The binder covers a mixed surface on its target, a ParB/Sulfiredoxin domain-containing protein from Eubacteriales. The site takes in a strand near the acidic N-terminus, helices bearing aromatic side chains, and a loop rich in aspartate and proline. The binder is a nanobody, with three variable loops (CDR1, CDR2 and CDR3) on a supporting framework.

Target sequence: METEIERIDRYEDERFSKTVLYQHGAFLVNGKPCEVEVTGGNSAVIRGEDAGLYPEIIDAFRFYAGHITRFVDVKGELVREFPPVEIFKVKLEKLQPSQFYVDQDKLAAVRTFIHGPEDIVIPVIPDGGGYISLDGHTRLAAAIDAGYSEVRAFIDEDPPPVEGFVAEARKRGIYTPYDMRRVTHDEYEVLWNKFCDDYFAETGALEDNSAQKS

Starting nanobody sequence: DVQLVESGGGLVQPGGSLRLSCAASGFTSSKIIIGWFRQAPGKEREFIGAIIWSPNVKYYAISERGRFTISRDNSKNTLYLQMNSLRPEDTAVYYCAANIFFGGPYDSPSNYQYWGQGTLVTVSS

This is the structural model for those sequences.
Amino acid sequence: METEIERIDRYEDERFSKTVLYQHGAFLVNGKPCEVEVTGGNSAVIRGEDAGLYPEIIDAFRFYAGHITRFVDVKGELVREFPPVEIFKVKLEKLQPSQFYVDQDKLAAVRTFIHGPEDIVIPVIPDGGGYISLDGHTRLAAAIDAGYSEVRAFIDEDPPPVEGFVAEARKRGIYTPYDMRRVTHDEYEVLWNKFCDDYFAETGALEDNSAQKS
Amino acid sequence: DVQLVESGGGLVQPGGSLRLSCAASGFTSSKIIIGWFRQAPGKEREFIGAIIWSPNVKYYAISERGRFTISRDNSKNTLYLQMNSLRPEDTAVYYCAANIFFGGPYDSPSNYQYWGQGTLVTVSS
């Protein structure tokens, strides 16, 4: 029987605290809750029924929070530790987005969890004299709303293949988080789905069902 | 470029089993979520399940737990969907898709940027 691990991607779920949900630390392991709660700049605590599965859950958590490198259990005993990751300040004007739209419903929820620029930690890769933001675009919009000009970042050593999305963002005039378009949830679903469908049709293999066959 | 190619579809009788494959290539990162979806005629795409490529973390739609299993072969960059106890309502085109931004929810097609062409599964007596 393979282990079934699910991450809860919404900010409302009675099985988990809102802090853990915001931090992407809410998991169901074979249907049972497991929490990863950030406790410091690089540290977290993990708690759940099956400690034998903690290494897998930690790996899944670190997809969203690669800067968290030290994990302990509820007794304070070390579960896993990774090589140190530097967290540094970055100006919003130095961040090239890899996304174009911000869902206003998600933005409203994210605002309730941000109390300072240090709460916003974004995975990036270098890009000329600045960086490409790989994730956290809603949190960047929240930073703008709060009047912050800087956030925190870390270098992602295993970045996803975002080059095409960055090129498309630039075509749309999106060079900083200030350029991202805020849209309603309904608009977000239509606009982002349309973009992804069009992008896939241009870059993926398709059957020869167009008006012309060669 | 990221490419996904499904295969293994066909005609199967109710109660039968079928194994679909998704060949994945062009990935430069291990931080990729690969999902399976299906679309019956006149219906919206429906989430079946997903796997984080590394580590091997799996997600299933609640209605499909117990009948469908997602697995992978690390040596072949291939994802599998094993479908058991098939029913006529499982008739659909089955797609694999890649989510490269790690954004949730994983059951939303709008979070998947790369899609295969699909493979048809027909369940009929």
């Amino acid at each position: 029987m393979e282990t079934e691990i699910e991450r809860i991607d919404r900010y409302e779920d009675e099985r988990f605290s809102k802090t853990v949900l915001y931090q992407h630390g809410a998991f169901l392991v074979n249907g049972k809750p497991c929490e990863v709660e950030v406790t410091g700049g690089n540290s977290a605590v993990i708690r759940g029924e099956d400690a034998g599965l903690y290494p897998e859950i930690i790996d899944a958590f670190r997809f969203y929070a690669g800067h968290i490198t030290r994990f302990v259990d509820v007794k304070g005993e070390l579960v896993r530790e990774f090589p140190p990751v530097e967290i540094f300040k970055v100006k919003l004007e130095k961040l090239q987005p890899s996304q174009f739209y911000v869902d206003q419903d998600k933005l409203a929820a994210v605002r309730t969890f941000i109390h300072g620029p240090e709460d916003i930690v974004i995975p990036v890769i270098p890009d000329g004299g600045g960086y490409i933001s790989l994730d956290g675009h809603t949190r960047l919009a929240a930073a703008i709303d709060a009047g912050y000009s800087e956030v925190r970042a870390f270098i992602d050593e295993d970045p996803p293949p975002v080059e095409g999305f960055v090129a498309e963002a630039r075509k749309r005039g999106i060079y900083t988080p200030y350029d991202m378009r805020r849209v309603t949830h309904d608009e977000y679903e239509v606009l982002w789905n349309k973009f992804c469908d069009d992008y896939f049709a241009e870059t993926g293999a398709l059957e020869d069902n167009s008006a012309q066959k060669s | 470029d990221v490419q996904l190619v499904e295969s293994g579809g066909g005609l199967v009788q109710p109660g039968g089993s079928l194994r679909l494959s998704c060949a994945a290539s062009g990935f430069t990162s291990s931080k990729i979520i690969i999902g399976w979806f299906r679309q019956a005629p006149g219906k919206e795409r429906e989430f079946i399940g997903a796997i984080i490529w590394s580590p091997n973390v799996k997600y299933y739609a609640i209605s499909e737990r117990g009948r469908f299993t997602i697995s992978r072969d690390n040596s072949k960059n291939t994802l599998y969907l094993q479908m058991n106890s098939l029913r006529p309502e499982d008739t659909a085109v089955y797609y694999c898709a890649a989510n490269i931004f790690f954004g949730g929810p994983y059951d939303s097609p709008s979070n998947y940027q790369y899609w295969g062409q699909g493979t048809l599964v027909t369940v009929s007596s």

All structures and binding outcomes here come from a prediction model, and none from an assay. Residues are numbered sequentially along each chain, without an antibody numbering scheme. Each variant is made from, and compared with, the best design so far, called the parent sequence.

## Variant 1: Thr28 to Tyr and Ser29 to Val

In CDR1, Thr28 only grazes the target's Asp158 and Pro161. Ser29 rests against Asp158 and hydrogen bonds to both its side chain and its backbone.

Given these two replacements, the model would expect diminished binding, and the parent sequence stays. The variant cannot be placed on the target with confidence, so its contacts are unknown. Losing the serine hydroxyl may be responsible, but so may the bulk of the tyrosine.

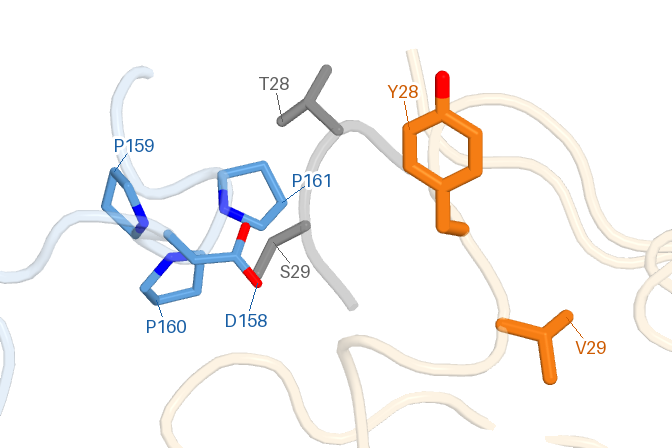
Thr28 to Tyr and Ser29 to Val are laid onto the parent's pose by target Asp158 to Pro161, with old side chains gray, new ones orange and target residues blue. The close-ups each come from a single predicted structure, whose polar contacts are dashed; the text follows the consensus of the predictions, so the two can differ.

## Variant 2: Lys58 to Met

Lys58 of CDR2 forms a salt bridge with target Glu2, and its backbone hydrogen bonds to that of target Ile5.

The predicted consequence of Lys58 to Met is preserved binding, and the replacement is not adopted. The pose shifts, leaving methionine in light contact with target Glu2, Thr3 and Ile5. The positive charge therefore seems dispensable in this parent.

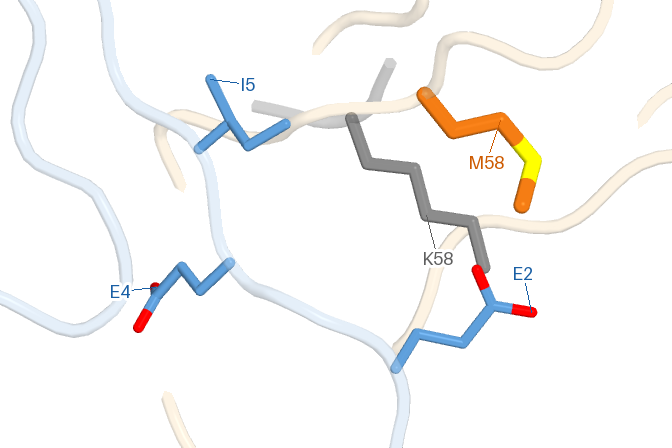
Lys58 to Met is shown with target Glu2, Glu4 and Ile5.

## Variant 3: Lys58 to Thr and Tyr59 to Asp

Lys58, the partner of target Glu2 and Ile5, now changes along with its CDR2 neighbor Tyr59, which lies against target Glu6 and Arg7.

Note that this pair is expected to weaken the complex, so it is dropped. No reliable pose emerges. One plausible cause is that aspartate removes an aromatic surface and brings negative charge to an already acidic region, although threonine may contribute.

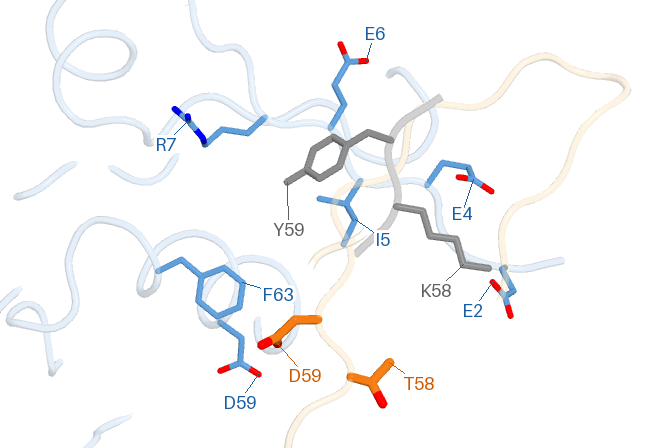
Lys58 to Thr and Tyr59 to Asp are laid onto the parent's pose near target Glu2, Ile5, Glu6 and Arg7.

## Variant 4: Pro55 to Val

Pro55 of CDR2 sits against Asp59 and Ala60 in a target helix.

Per the model, Pro55 to Val probably boosts affinity, and this variant becomes the parent sequence. Valine itself finds no consistent partner. Elsewhere, binder Lys58 gains a backbone hydrogen bond with target Arg7, and framework Tyr60 bonds to target Glu4. In CDR3, Phe101 leaves target Gln99 and Tyr114 leaves target Phe165. Since proline restricts the backbone, removing it may let CDR2 pair more fully with the target strand.

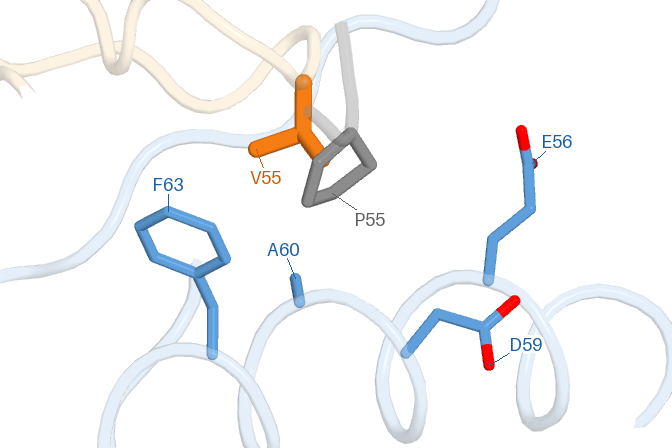
Pro55 to Val is shown with target Glu56, Asp59, Ala60 and Phe63.

## Variant 5: Tyr59 to Trp and Phe101 to Tyr

In the new parent, binder Tyr59 hydrogen bonds to target Arg7 and Tyr64 and lies against Arg7 and Asp9. Phe101 of CDR3 contacts target Val162 and Phe165.

Given these aromatic replacements, the model would expect essentially unaltered binding, and neither is kept. In a shifted pose, Trp59 meets target Glu6 and bonds to the Arg7 backbone, while Tyr101 retains the phenylalanine's partners. Binder Lys58 trades its backbone bond with target Arg7 for a salt bridge with Glu2. Both positions appear to accept another aromatic ring, at least together.

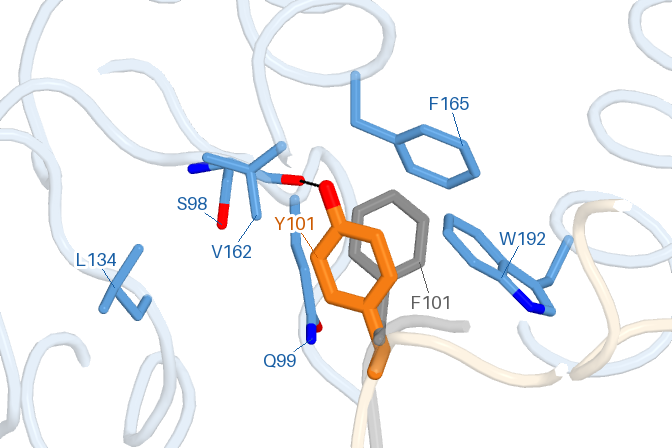
Phe101 to Tyr is shown with target Gln99, Val162, Phe165 and Trp192.

## Variant 6: Tyr59 to Asp

Here binder Tyr59, which engages target Arg7, Asp9 and Tyr64, is replaced alone.

The computed consequence is weakened binding, so tyrosine stays. The model finds no trustworthy pose, but the result shows that aspartate can do harm without the threonine of variant 3. As tryptophan is tolerated, the likely problem is loss of the ring, repulsion from target Glu6 and Asp9, or both.

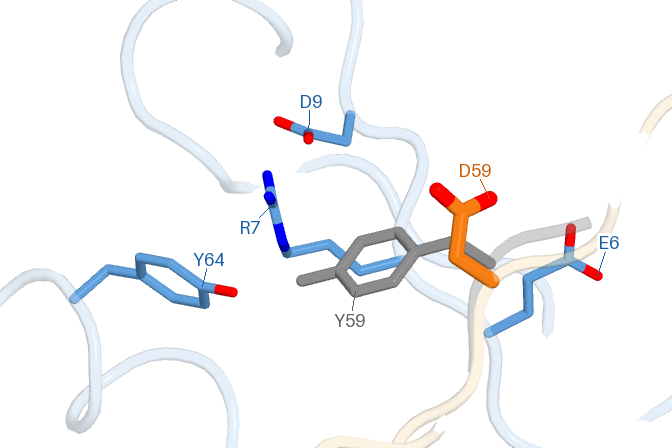
Tyr59 to Asp is laid onto the parent's pose beside target Glu6, Arg7, Asp9 and Tyr64.

## Variant 7: Asn56 to Val and Tyr106 to Leu

Asn56 of CDR2 hydrogen bonds to target Glu2. Tyr106 of CDR3 leans on target Asp9 and Tyr64, and its backbone bonds to Asp9.

Note that these replacements are expected to weaken the complex, and the parent sequence stands. Val56 merely brushes target Ile5, Leu106 holds no lasting contact, and binder Lys58 loses its backbone bond with target Arg7. Aliphatic side chains seem poor substitutes on this polar stretch, though the cost cannot be divided between them.

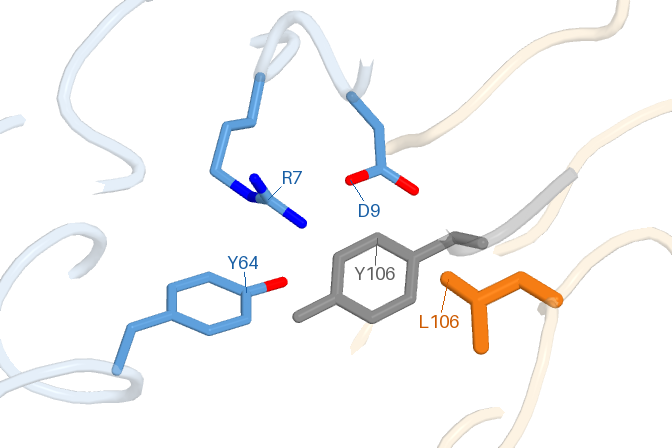
Tyr106 to Leu is shown with target Arg7, Asp9 and Tyr64.

## Variant 8: Ile100 to Tyr and Phe102 to Gly

In CDR3, Ile100 contacts target Phe165, while Phe102 covers the target's helical pair Phe63 and Tyr64.

Per the model, these replacements probably boost affinity by a large margin, and both enter the parent sequence. The pose shifts: Tyr100 rests on target Pro161, and Gly102 only skims Leu134 and Pro160. Binder Phe101 moves from target Phe165 onto Phe63 and Tyr64, and framework Arg72 gains a salt bridge with target Glu2.

Removing a contacting ring thus need not leave its site empty. Glycine may free the loop to rearrange while tyrosine steadies it against proline, but neither replacement is tested alone.

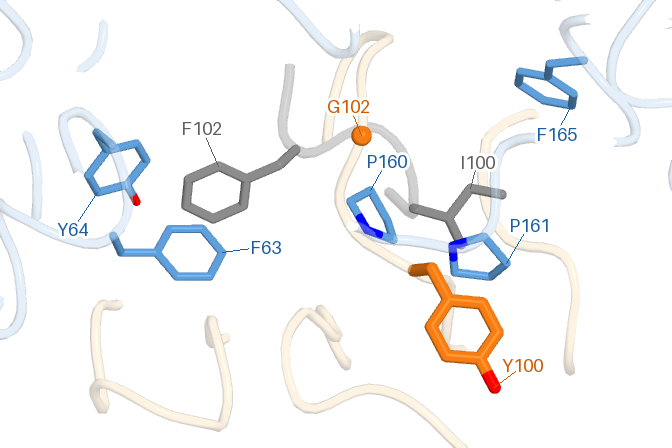
Ile100 to Tyr and Phe102 to Gly are shown with target Phe63, Tyr64, Pro160, Pro161 and Phe165.

## Variant 9: Lys31 to Val

Lys31 of CDR1 lies against target Phe63, forms a salt bridge with Asp156 and bonds to the backbone of Asp158.

Given Lys31 to Val, the model would expect about the same binding, so lysine remains. Valine contacts target Phe63, Asp158 and Pro160, while binder Asn56 loses a hydrogen bond to the backbone of target Thr3. Added nonpolar contact may offset the lost polar interactions.

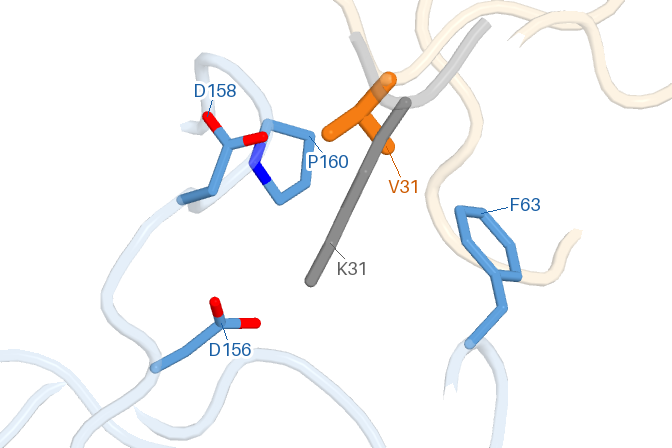
Lys31 to Val is shown with target Phe63, Asp156, Asp158 and Pro160.

## Variant 10: Ile52 to Pro and Gln113 to Ala

Ile52 of CDR2 touches target Phe63, and Gln113 of CDR3 touches target Phe200.

The predicted consequence of this pair is greatly weakened binding, and it is discarded. Both new residues keep those partners, so their own contacts do not explain the drop. Target Glu2 loses its links to binder Asn56 and Arg72, although binder Ser30, Asn56 and Val57 gain contacts with target Asp158, Glu56 and Ile5, respectively. Proline may distort CDR2, and alanine may cover less of Phe200.

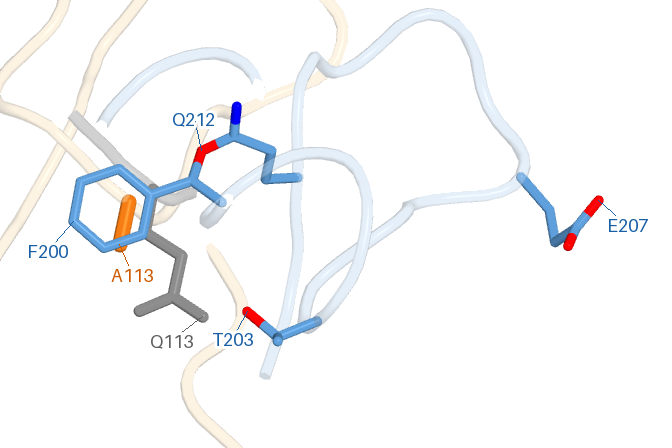
Gln113 to Ala is shown with target Phe200, Thr203 and Glu207.

## Variant 11: Ser29 to Thr

In the current parent, Ser29 of CDR1 makes only glancing contact with the target loop from Asp158 to Pro161.

Note that Ser29 to Thr is expected to leave the complex about as stable, and the parent sequence is retained. Threonine lightly touches target Asp158 and Pro159. A conservative change at the rim of the interface presumably has little to gain or lose.

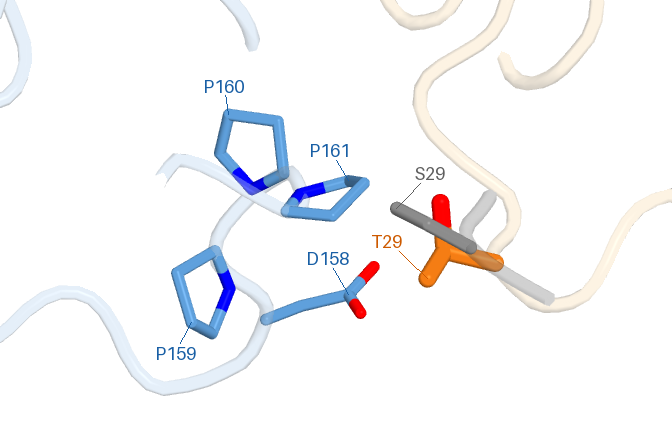
Ser29 to Thr is shown with target Asp158, Pro159, Pro160 and Pro161.

## Variant 12: Ser29 to Thr and Val57 to Leu

The same replacement beside the target's Asp158 loop is joined by one in CDR2, where Val57 nestles against target Arg7, Ala60 and Tyr64.

Per the model, the pair probably lowers affinity, and it is set aside. Thr29 just reaches Asp158. Leu57 spreads over target Ile5, Glu6, Arg7, Phe27 and Ala60, while binder Arg72 loses its salt bridge with target Glu2. Since Thr29 alone is neutral, leucine is the likelier cause. It touches more residues, but its extra length may push the surrounding interface out of position.

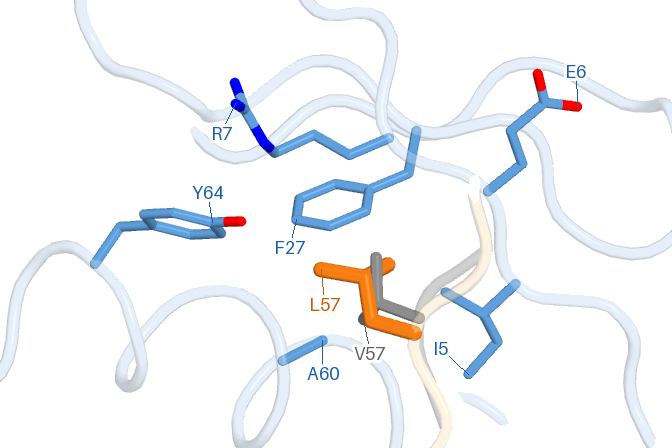
Val57 to Leu is shown with target Ile5, Glu6, Arg7, Phe27, Ala60 and Tyr64.

## Variant 13: Lys31 to Trp and Phe101 to Asp

Binder Lys31 engages target Phe63, Asp156 and Asp158, and binder Phe101 covers target Phe63 and Tyr64.

Given these replacements, the model would expect sharply diminished binding, so neither is carried forward. Trp31 contacts target Phe63, Pro159 and Pro160 and keeps the bond to the Asp158 backbone, but has no salt bridge. Asp101 scarcely meets Phe63, Tyr64 and Pro160, while binder Ile52 gains contact with Tyr64. Variant 9 suggests that the salt bridge is expendable, which points to the charge placed on an aromatic patch, though tryptophan's bulk may also matter.

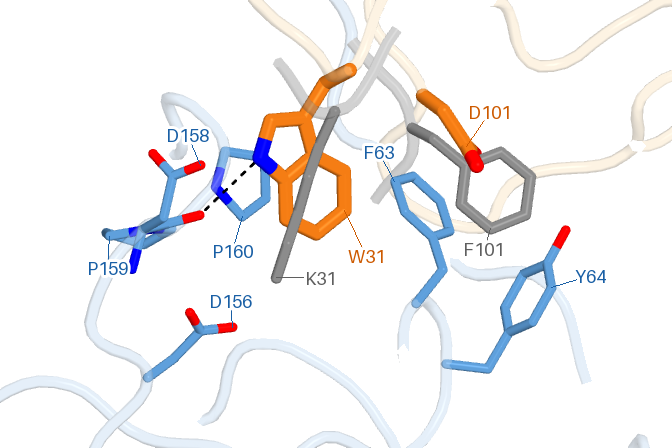
Lys31 to Trp and Phe101 to Asp are shown with target Phe63, Tyr64, Asp156, Asp158 and Pro160.

## Variant 14: Ser29 to Thr and Gly103 to Ile

Binder Ser29 skims the target's Asp158 loop, and Gly103 of CDR3 has only faint contact with target Gln99.

The modelled consequence of this pair is strengthened binding, and both replacements join the parent sequence. Thr29 still only grazes Asp158. Ile103 settles against target Phe165 and Phe200, with backbone hydrogen bonds to Gln99 and Trp192, and binder Pro105 gains contact with target Tyr188. Because Thr29 is neutral alone, the gain probably comes from isoleucine covering an aromatic surface that glycine cannot reach.

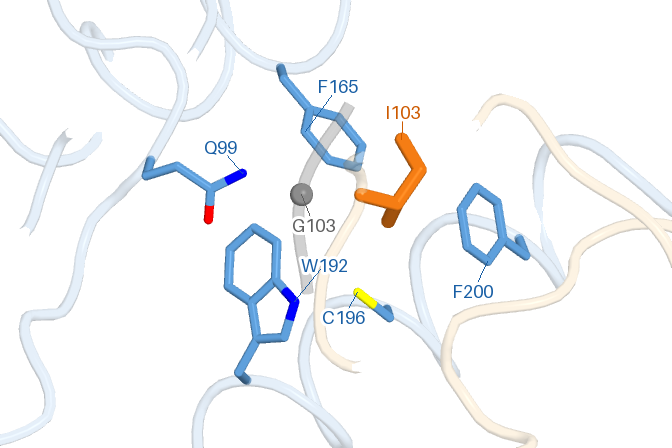
Gly103 to Ile is shown with target Gln99, Phe165, Trp192, Cys196 and Phe200.

## Variant 15: Ile52 to Ala and Gln113 to Ala

Binder Ile52 now contacts both Phe63 and Tyr64 of the target, and binder Gln113 still lies against target Phe200.

Note that shortening both side chains is expected to weaken the complex, so the parent sequence stays. Ala52 retains only Phe63, and Ala113 retains Phe200. Binder Tyr59 gains packing against Tyr64, but hydrogen bonds are lost from binder Asn56 to target Thr3 and from binder Ile103 to target Trp192. Smaller side chains may support the interface less well. Variant 10 also changes both positions, so their roles remain entangled.

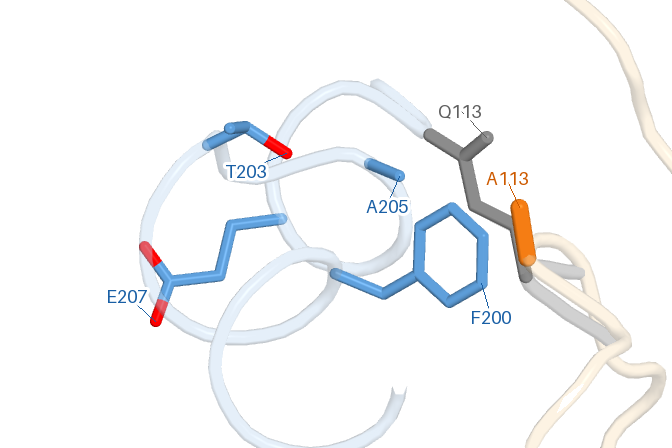
Gln113 to Ala is shown with target Phe200, Thr203, Ala205 and Glu207.

## The resulting design and what the target favors

The best design is variant 14, predicted to bind far better than the starting nanobody, with a confidently modelled interface. It carries Ser29 to Thr, Pro55 to Val, Ile100 to Tyr, Phe102 to Gly and Gly103 to Ile.

Final nanobody sequence: DVQLVESGGGLVQPGGSLRLSCAASGFTTSKIIIGWFRQAPGKEREFIGAIIWSVNVKYYAISERGRFTISRDNSKNTLYLQMNSLRPEDTAVYYCAANYFGIGPYDSPSNYQYWGQGTLVTVSS

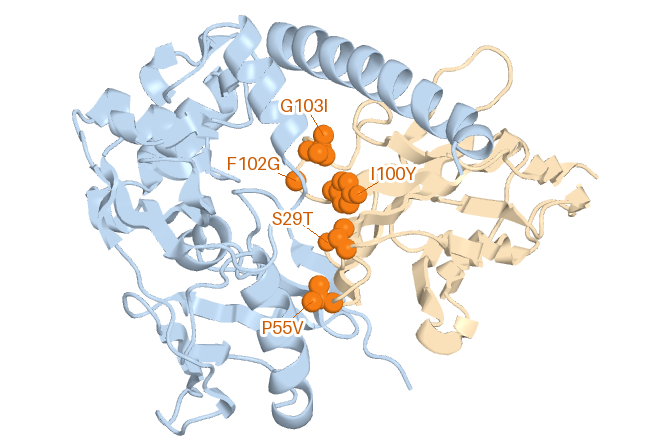
The whole final complex is shown with the target pale blue, the binder pale orange and the side chains that differ from the start as orange spheres.

The predictions favor nonpolar cover for two aromatic patches on the target. Phe63 and Tyr64 take the binder's Ile52 and an aromatic ring at 101, in a loop carrying Tyr100 and Gly102 as a pair. Phe165 and Phe200 take a hydrophobic side chain such as isoleucine at binder position 103, with Gln113 also on Phe200.

Along the target's N-terminal strand, they favor backbone pairing through binder position 58, valine over proline at 55, a compact valine at 57 and an aromatic residue at 59. The binder's Asn56, Tyr60, Arg65, Arg72 and Tyr106 meet the acidic residues of this region. CDR1 appears more permissive, accepting serine or threonine at 29 and lysine or valine at 31.

The predictions argue against aspartate at binder position 59, and probably against aspartate at 101 and leucine at 57. They also disfavor, though only as tested pairs, Tyr28 with Val29, Val56 with Leu106, and proline or alanine at 52 with alanine at 113.